Tuning a nanobody against the Veg protein

The starting design is a nanobody that sits against the strands of the Veg protein from Bacillota, mainly through its CDR2 and CDR3 loops. All structures and outcomes here are computed predictions, untested by experiment.

Target sequence: MREIGQSIVEAKARVQKIVGIPVLVKINGGRGKSSLYHGKVTALFPSIFTVELEGGEKRTFSYSDVHTKNVLFLKSKDSD

Starting nanobody: QVQLVESGGGLVQAGGSLRLSCAASGRTLSRYNMGWFRQAPGKEREFVAAIFRLGDSTYYADSVKGRFTISRDNAKNTVYLQMNSLKPEDTAVYYCAAFRGGILLGNTENAAYWGQGTQVTVSS

A model of the two together, with the target as the first chain:
Amino acid sequence: MREIGQSIVEAKARVQKIVGIPVLVKINGGRGKSSLYHGKVTALFPSIFTVELEGGEKRTFSYSDVHTKNVLFLKSKDSD
Amino acid sequence: QVQLVESGGGLVQAGGSLRLSCAASGRTLSRYNMGWFRQAPGKEREFVAAIFRLGDSTYYADSVKGRFTISRDNAKNTVYLQMNSLKPEDTAVYYCAAFRGGILLGNTENAAYWGQGTQVTVSS
Repeated sequence: MREIGQSIVEAKARVQKIVGIPVLVKINGGRGKSSLYHGKVTALFPSIFTVELEGGEKRTFSYSDVHTKNVLFLKSKDSD
Repeated sequence: QVQLVESGGGLVQAGGSLRLSCAASGRTLSRYNMGWFRQAPGKEREFVAAIFRLGDSTYYADSVKGRFTISRDNAKNTVYLQMNSLKPEDTAVYYCAAFRGGILLGNTENAAYWGQGTQVTVSS
């Protein structure tokens, strides 16, 4: 219970650090499915945040998705 | 309409190097995210490396990280895979693929176009 709250605060802080920065986004689906997109975090809310993917598609994730590694943000080589 | 043709495969001893090329005809590759995949006999096709059109960001499977390098030359409409420190487990047919968006990394593919493949054989 208390460890979950701490983990979510840490996940939120990690997402805040990359707002507006182009990154590679790895989305882990069920049954071993994973996908890789170029995108950026564009909006933050108390429990969720929005990622704009290449091509303009917007996806919404929770901070628990970051904590459980259902979504990962990877350093882009040329993301300046 | 769009053809991707891989070349540069062959037989090489362990520790050796090969450079694969993937040349496109029909359309420019600069509009696509590009990936290399490989398939060994009796195994599922697996992801090797990707290069994204925006910023030329790259991503590698853990099994090849530090040994393989993906690059592209948009003027030549070609993507390369430099393979160094080759191991027998790298033996496979290597395929290049073009993607309009994200790249599926597992055993599911969403490629718009695939090449026909080039054989790489690494002897011990």

Residues are numbered sequentially along each chain, not by an antibody scheme. In CDR2, Phe52 rests against target Leu24, Leu36, Tyr37 and His38, with binder Leu54, Ser57 and Tyr59 around the same patch. Target Glu54 takes a hydrogen bond from binder Asn33 and a salt bridge from binder Arg53. In CDR3, Ile103 and Leu105 pair backbone to backbone with target Leu36 and Ser34, respectively. Every substitution is in the binder, and each mutant is built on the best design so far, replacing it only if predicted to be better.

1. Should I prioritize a mutant with Leu54 to Phe, Asp56 to Gly, Gly102 to Leu and Ile103 to Gly? No, predicted binding falls sharply. Leu54 had met target His38 and Glu54, and Ile103 had paired with the target strand, but the mutant cannot be placed reliably. Glycine at 103 may loosen that pairing, though no single substitution can be blamed.

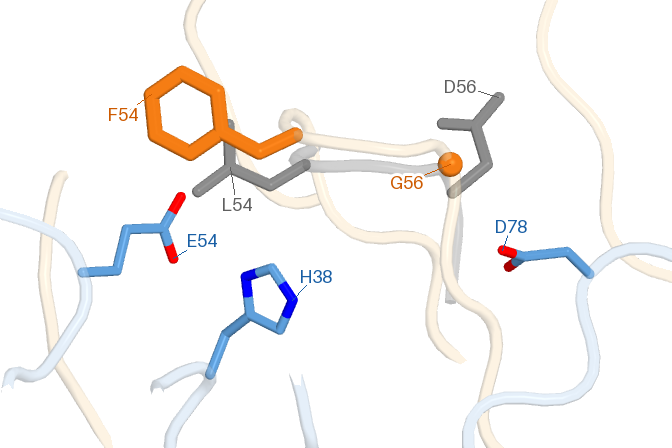
Leu54 to Phe and Asp56 to Gly, with old side chains in gray, new ones in orange, and target His38, Glu54 and Asp78 in blue. In every panel, a dashed line is a polar contact in that particular model; the description keeps to bonds found in a majority of the models.

2. Can Phe52 to Leu, Leu54 to Lys, Gly55 to Glu and Thr58 to Leu be regarded as beneficial? No, together they are predicted to be highly detrimental. No dependable binding arrangement emerges. Phe52 had the broadest contacts of these residues, so losing its ring is a plausible cause, although the new charges may also matter.

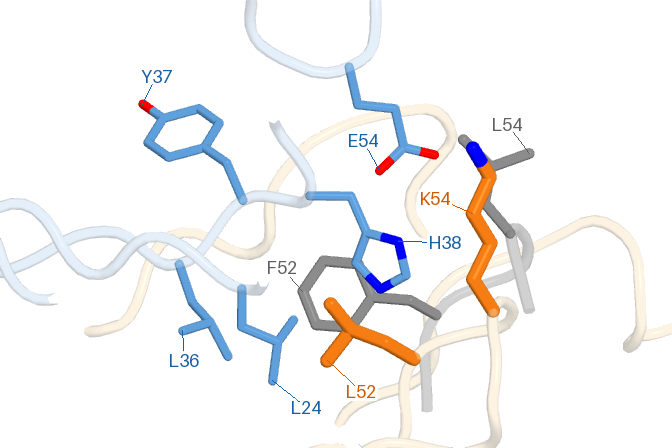
Phe52 to Leu and Leu54 to Lys, with target Leu24, Leu36, Tyr37, His38 and Glu54.

3. Does Leu105 to Ile leave binding intact? No, it impairs predicted binding. The leucine lies against target Lys26, Ser34 and Leu36. Isoleucine is equally large but branches nearer the backbone, which might fit less well in this version of CDR3. The modelled complex is too uncertain to tell.

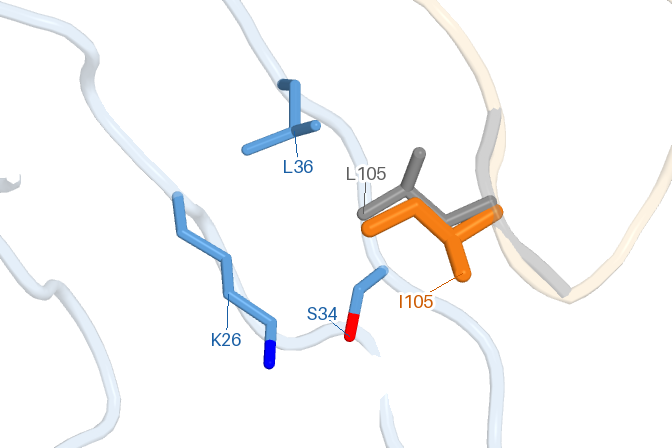
Leu105 to Ile, with target Lys26, Ser34 and Leu36.

4. What is the expected outcome of Gly102 to Ala? Probably much diminished binding. The glycine only grazes target Leu36 and Tyr37, and with alanine the nanobody has no well-defined position on the target. Such light contacts do not explain so large a loss.

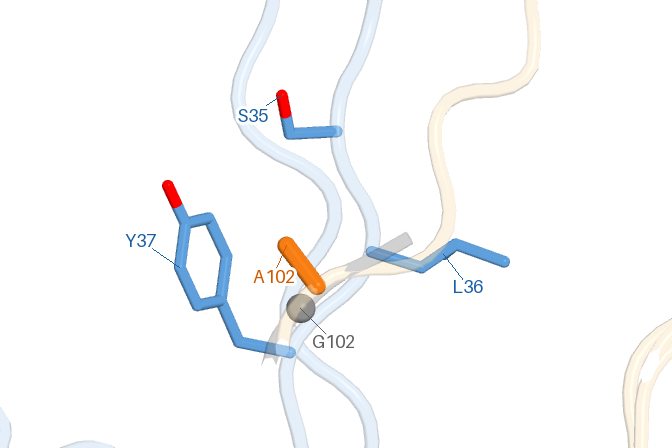
Gly102 to Ala, with target Ser35, Leu36 and Tyr37.

5. Is the mutant with Leu54 to Ile, Gly55 to Leu, Gly102 to Ala and Thr108 to Asp an improvement over the best design so far? Yes, it is a predicted improvement, and all four substitutions are carried forward. Ile54 stays against target His38 and Glu54 and adds a backbone hydrogen bond to that histidine, which also bonds to binder Ser57. Leu55 reaches target Pro22, and Ala102 settles against target Tyr37. Position 108 still has no lasting contact, while binder Leu105 loses touch with target Leu36. Since Ala102 alone was harmful, its companions presumably accommodate or outweigh it.

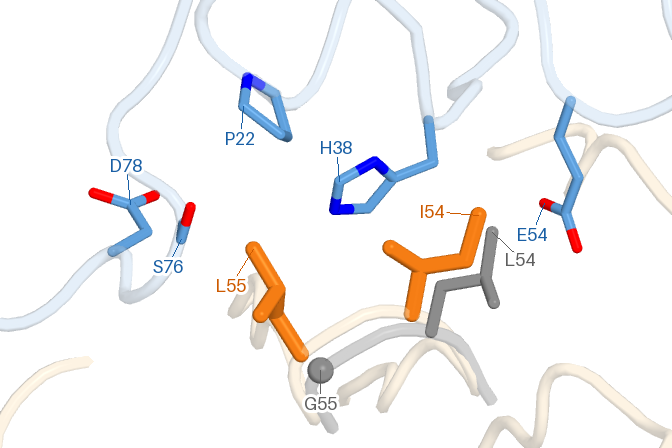
Leu54 to Ile and Gly55 to Leu, with target Pro22, His38 and Glu54.

6. Is this binder improved by Phe52 to Ile with Leu105 to Ile? It appears not; predicted binding worsens greatly, and no reliable complex forms. Isoleucine may be unable to cover target Leu24, Leu36, Tyr37 and His38 as the flat ring does. That fits the earlier loss with Leu52, but neither mutant isolates this position.

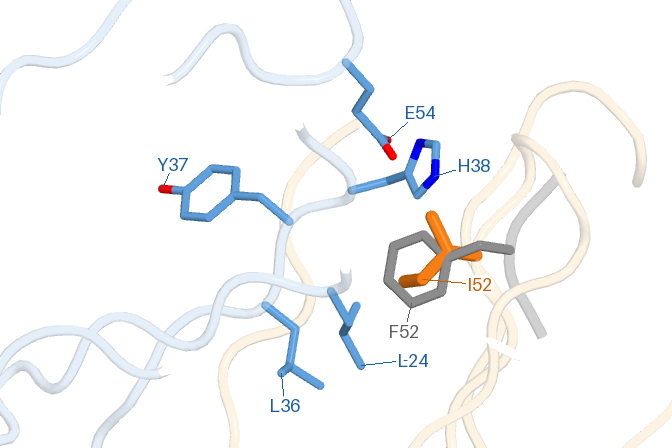
Phe52 to Ile, with target Leu24, Leu36, Tyr37 and His38.

7. Should I prioritize Gly106 to Arg when choosing which binders to make? No, predicted binding falls. The glycine brushes target Ser34, whereas arginine leans on target Gly32. That new contact may not repay the cost of restraining a long side chain and giving up glycine's backbone freedom.

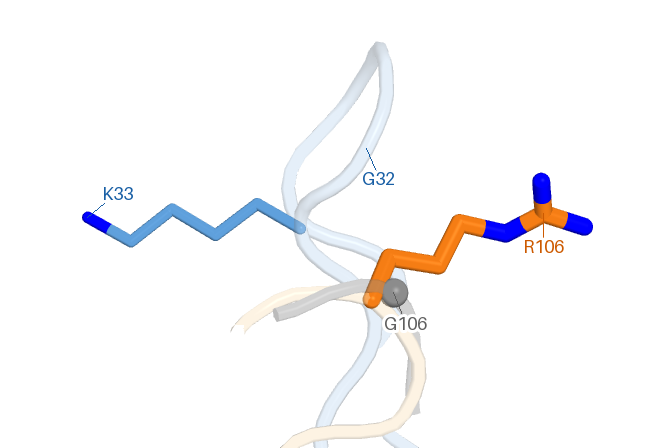
Gly106 to Arg, with target Gly32 and Lys33.

8. Can Leu104 to Ser with Leu105 to Ile be regarded as beneficial? No, the pair is predicted to be inconsequential and is not kept. Ser104 gives up leucine's contact with target Ser35 and only skims target Ser34. Ile105 preserves the backbone bond to target Ser34 and trades target Lys26 for Leu36. The substitutions may offset each other, or both may matter little here.

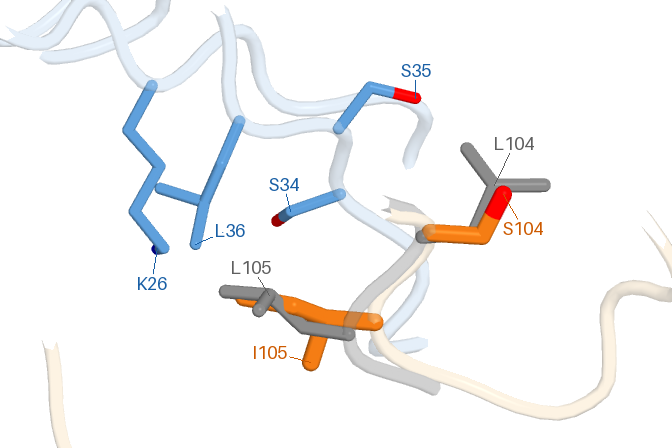
Leu104 to Ser and Leu105 to Ile, with target Lys26, Ser34, Ser35 and Leu36.

9. Do Phe52 to Tyr, Ala102 to Pro, Gly106 to Trp and Asn107 to Ser leave binding intact? No, they severely impair predicted binding, leaving the nanobody's placement unresolved. Tyrosine brings a hydroxyl to the patch around target Leu24 and Leu36, proline constrains the backbone beside target Tyr37, and tryptophan adds bulk near target Ser34. Any of these could be responsible.

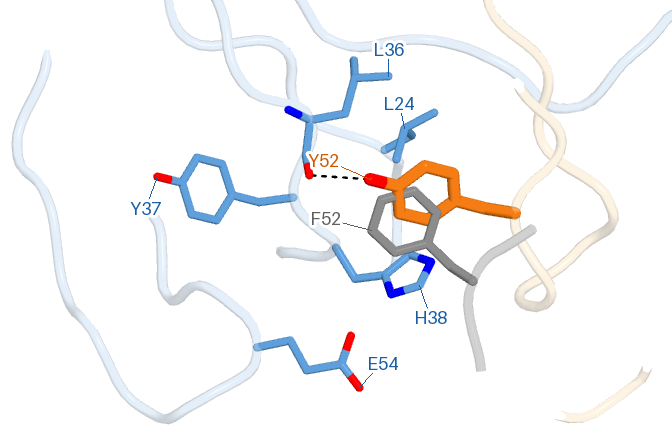
Phe52 to Tyr, with target Leu24, Leu36, Tyr37 and His38.

10. What is the expected outcome of Ser57 to Asn with Gly106 to Asp? Probably far weaker binding. Ser57 fits against target Leu24 and Ser76 and hydrogen bonds to target His38, while the mutant yields no trustworthy contacts. Asparagine may be too long for that bond, or position 106 may need glycine, as the arginine mutant also suggests.

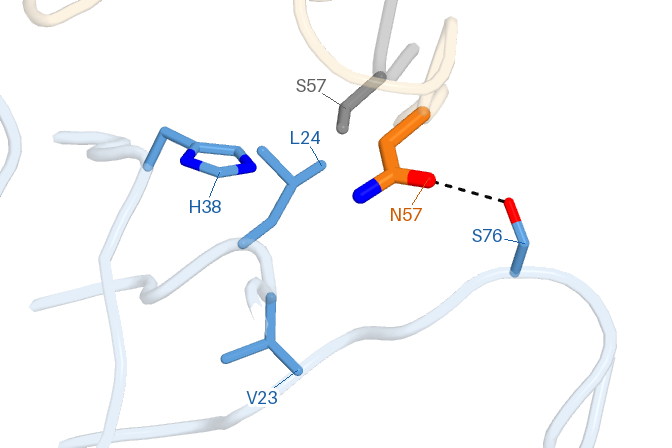
Ser57 to Asn, with target Leu24, His38 and Ser76.

11. Is the Leu104 to Ala mutant an improvement over the best design so far? Yes, predicted binding improves, and the alanine is kept. Leucine had rested on target Ser35; alanine makes only glancing contact with target Ser34 and Ser35, but binder Leu105 regains target Leu36. Trimming one side chain may let its neighbor sit better on the strand.

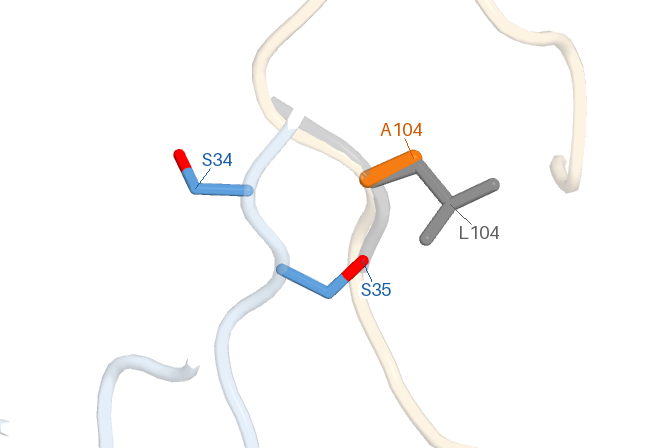
Leu104 to Ala, with target Ser34 and Ser35.

12. Is this binder improved by Arg31 to Thr with Leu105 to Ile? It appears so; predicted binding rises, and both are carried forward. Binder position 31 has no stable contact before or after, and Ile105 keeps leucine's partners. The gains lie further along CDR3: Gly106 pairs backbones with target Ser34, while Asn107 pairs with target Gly32 and hydrogen bonds to the backbone of target Arg31. Ile105 hurt the starting design, so its effect may depend on its surroundings, though a role for Thr31 cannot be excluded.

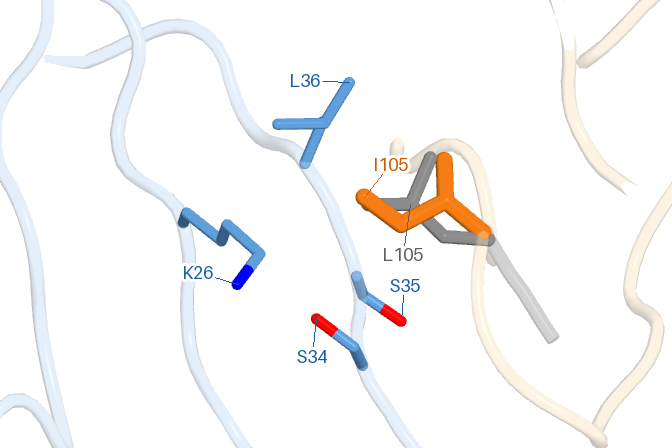
Leu105 to Ile, with target Lys26, Ser34, Ser35 and Leu36.

13. Should I prioritize Ser57 to Tyr? No, predicted binding falls. Tyrosine spreads over target Pro22, Val23, Leu24 and His38 and bonds to the proline's backbone. However, serine's hydrogen bonds to target His38 and the Ser76 backbone disappear, as does the bond from binder Ile54 to that histidine. The compact polar network seems worth more than the added surface.

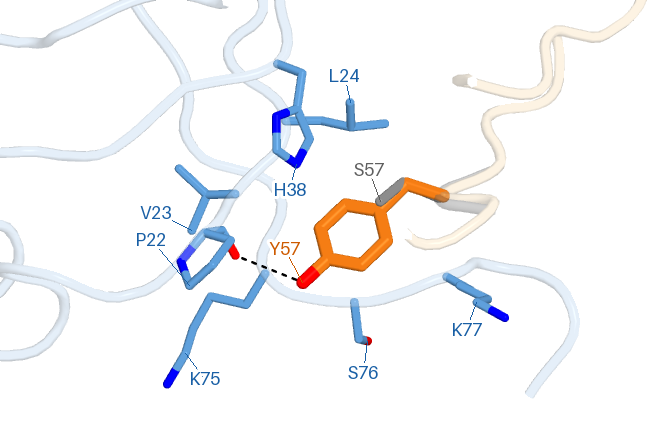
Ser57 to Tyr, with target Pro22, Val23, Leu24, His38 and Ser76.

14. Can Asp56 to Thr be regarded as beneficial? No, it is predicted to be detrimental. Both residues make only marginal contact with target Lys77, so the contacts offer no explanation. Losing a longer-range attraction between aspartate and lysine is one possibility.

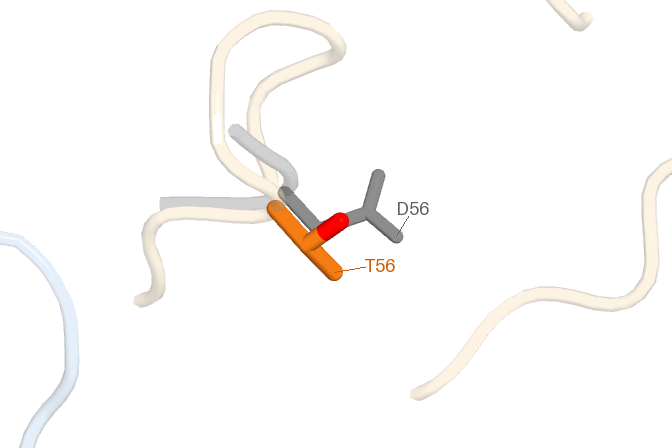
Asp56 to Thr, with no target residue near enough to be drawn.

15. Do Asn33 to Asp and Tyr59 to Gln leave binding intact? No, predicted binding is badly impaired, with no clear docking arrangement. Asn33 had hydrogen bonded to target Glu54, which an aspartate would tend to repel. Glutamine removes the ring that covered target Leu36 and Leu74. Either or both could account for the loss.

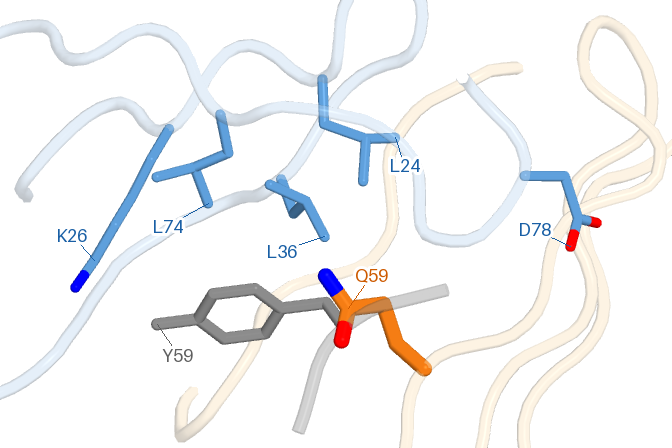
Tyr59 to Gln, with target Leu24, Lys26, Leu36 and Leu74.

16. What is the expected outcome of Ile103 to Phe with Asn107 to Leu? Probably greatly diminished binding. Ile103 had paired with target Leu36, and Asn107 had held target Arg31 and Gly32; the mutant's contacts cannot be assigned. Phenylalanine may crowd the strand pairing, and leucine's side chain cannot hydrogen bond, but their effects are not separated.

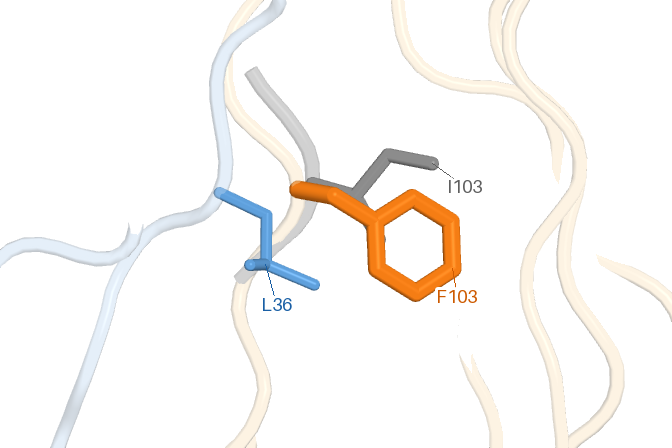
Ile103 to Phe, with target Leu36.

17. Is the Tyr59 to Phe mutant an improvement over the best design so far? No, predicted binding is on par, and tyrosine stays. Both rings lie against target Leu36 and Leu74, suggesting that nonpolar contact does the work here and the hydroxyl adds little.

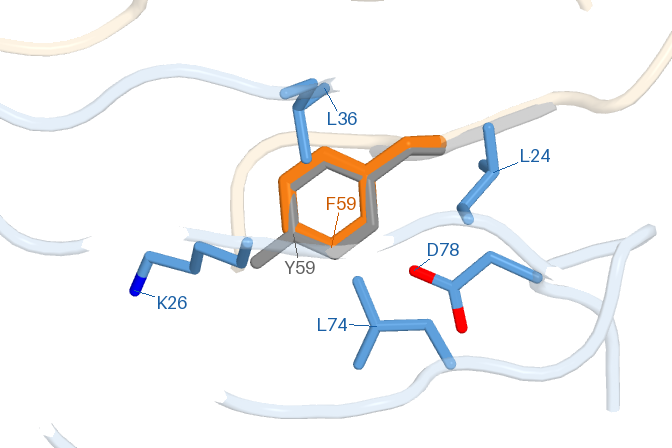
Tyr59 to Phe, with target Leu24, Lys26, Leu36 and Leu74.

18. Is this binder improved by Gly101 to Ile? It appears so; predicted binding strengthens, and the substitution is kept. Glycine scarcely reaches target Glu54, whereas isoleucine rests against it. The new side chain probably fills space beside the glutamate's nonpolar stem, leaving its charged end to binder Asn33 and Arg53.

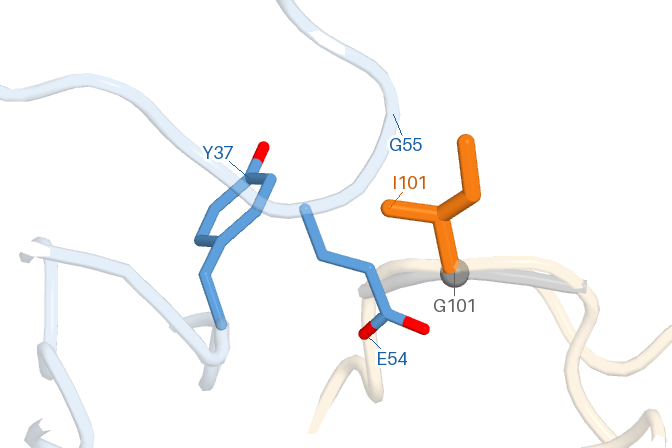
Gly101 to Ile, with target Tyr37, Glu54 and Gly55.

The best design overall carries Arg31 to Thr, Leu54 to Ile, Gly55 to Leu, Gly101 to Ile, Gly102 to Ala, Leu104 to Ala, Leu105 to Ile and Thr108 to Asp. It is predicted to bind far better than the starting design, and its interface is modelled with confidence.

Final nanobody: QVQLVESGGGLVQAGGSLRLSCAASGRTLSTYNMGWFRQAPGKEREFVAAIFRILDSTYYADSVKGRFTISRDNAKNTVYLQMNSLKPEDTAVYYCAAFRIAIAIGNDENAAYWGQGTQVTVSS

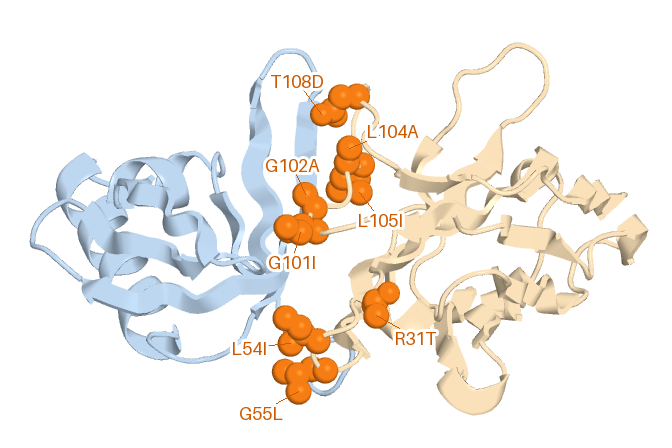
The whole final complex, with the target in pale blue, the binder in pale orange and side chains that differ from the start as orange spheres.

For this target, the predictions favor aromatic rings at binder positions 52 and 59, over the patch formed by target Leu24, Leu36 and Leu74. Phenylalanine is the safest choice at 52, although its replacements appear only alongside other substitutions, and either tyrosine or phenylalanine serves at 59. Around target His38 they favor a small polar Ser57 and a nonpolar Ile54, with Leu55 reaching target Pro22. Target Glu54 is best met by polar Asn33, positive Arg53 and nonpolar Ile101 together.

In CDR3, the predictions favor a backbone that follows the target from Leu36 back to Arg31, bonding through binder Ile103, Ile105, Gly106 and Asn107. Alanine suits 104, while Ala102 and Ile105 feature in gains only in combination with other substitutions. The predictions argue against bulk at 57 and against replacing Gly106 or Asp56, and, less directly, against a negative charge at 33. Added contact looks most useful where it leaves the existing hydrogen bonds in place.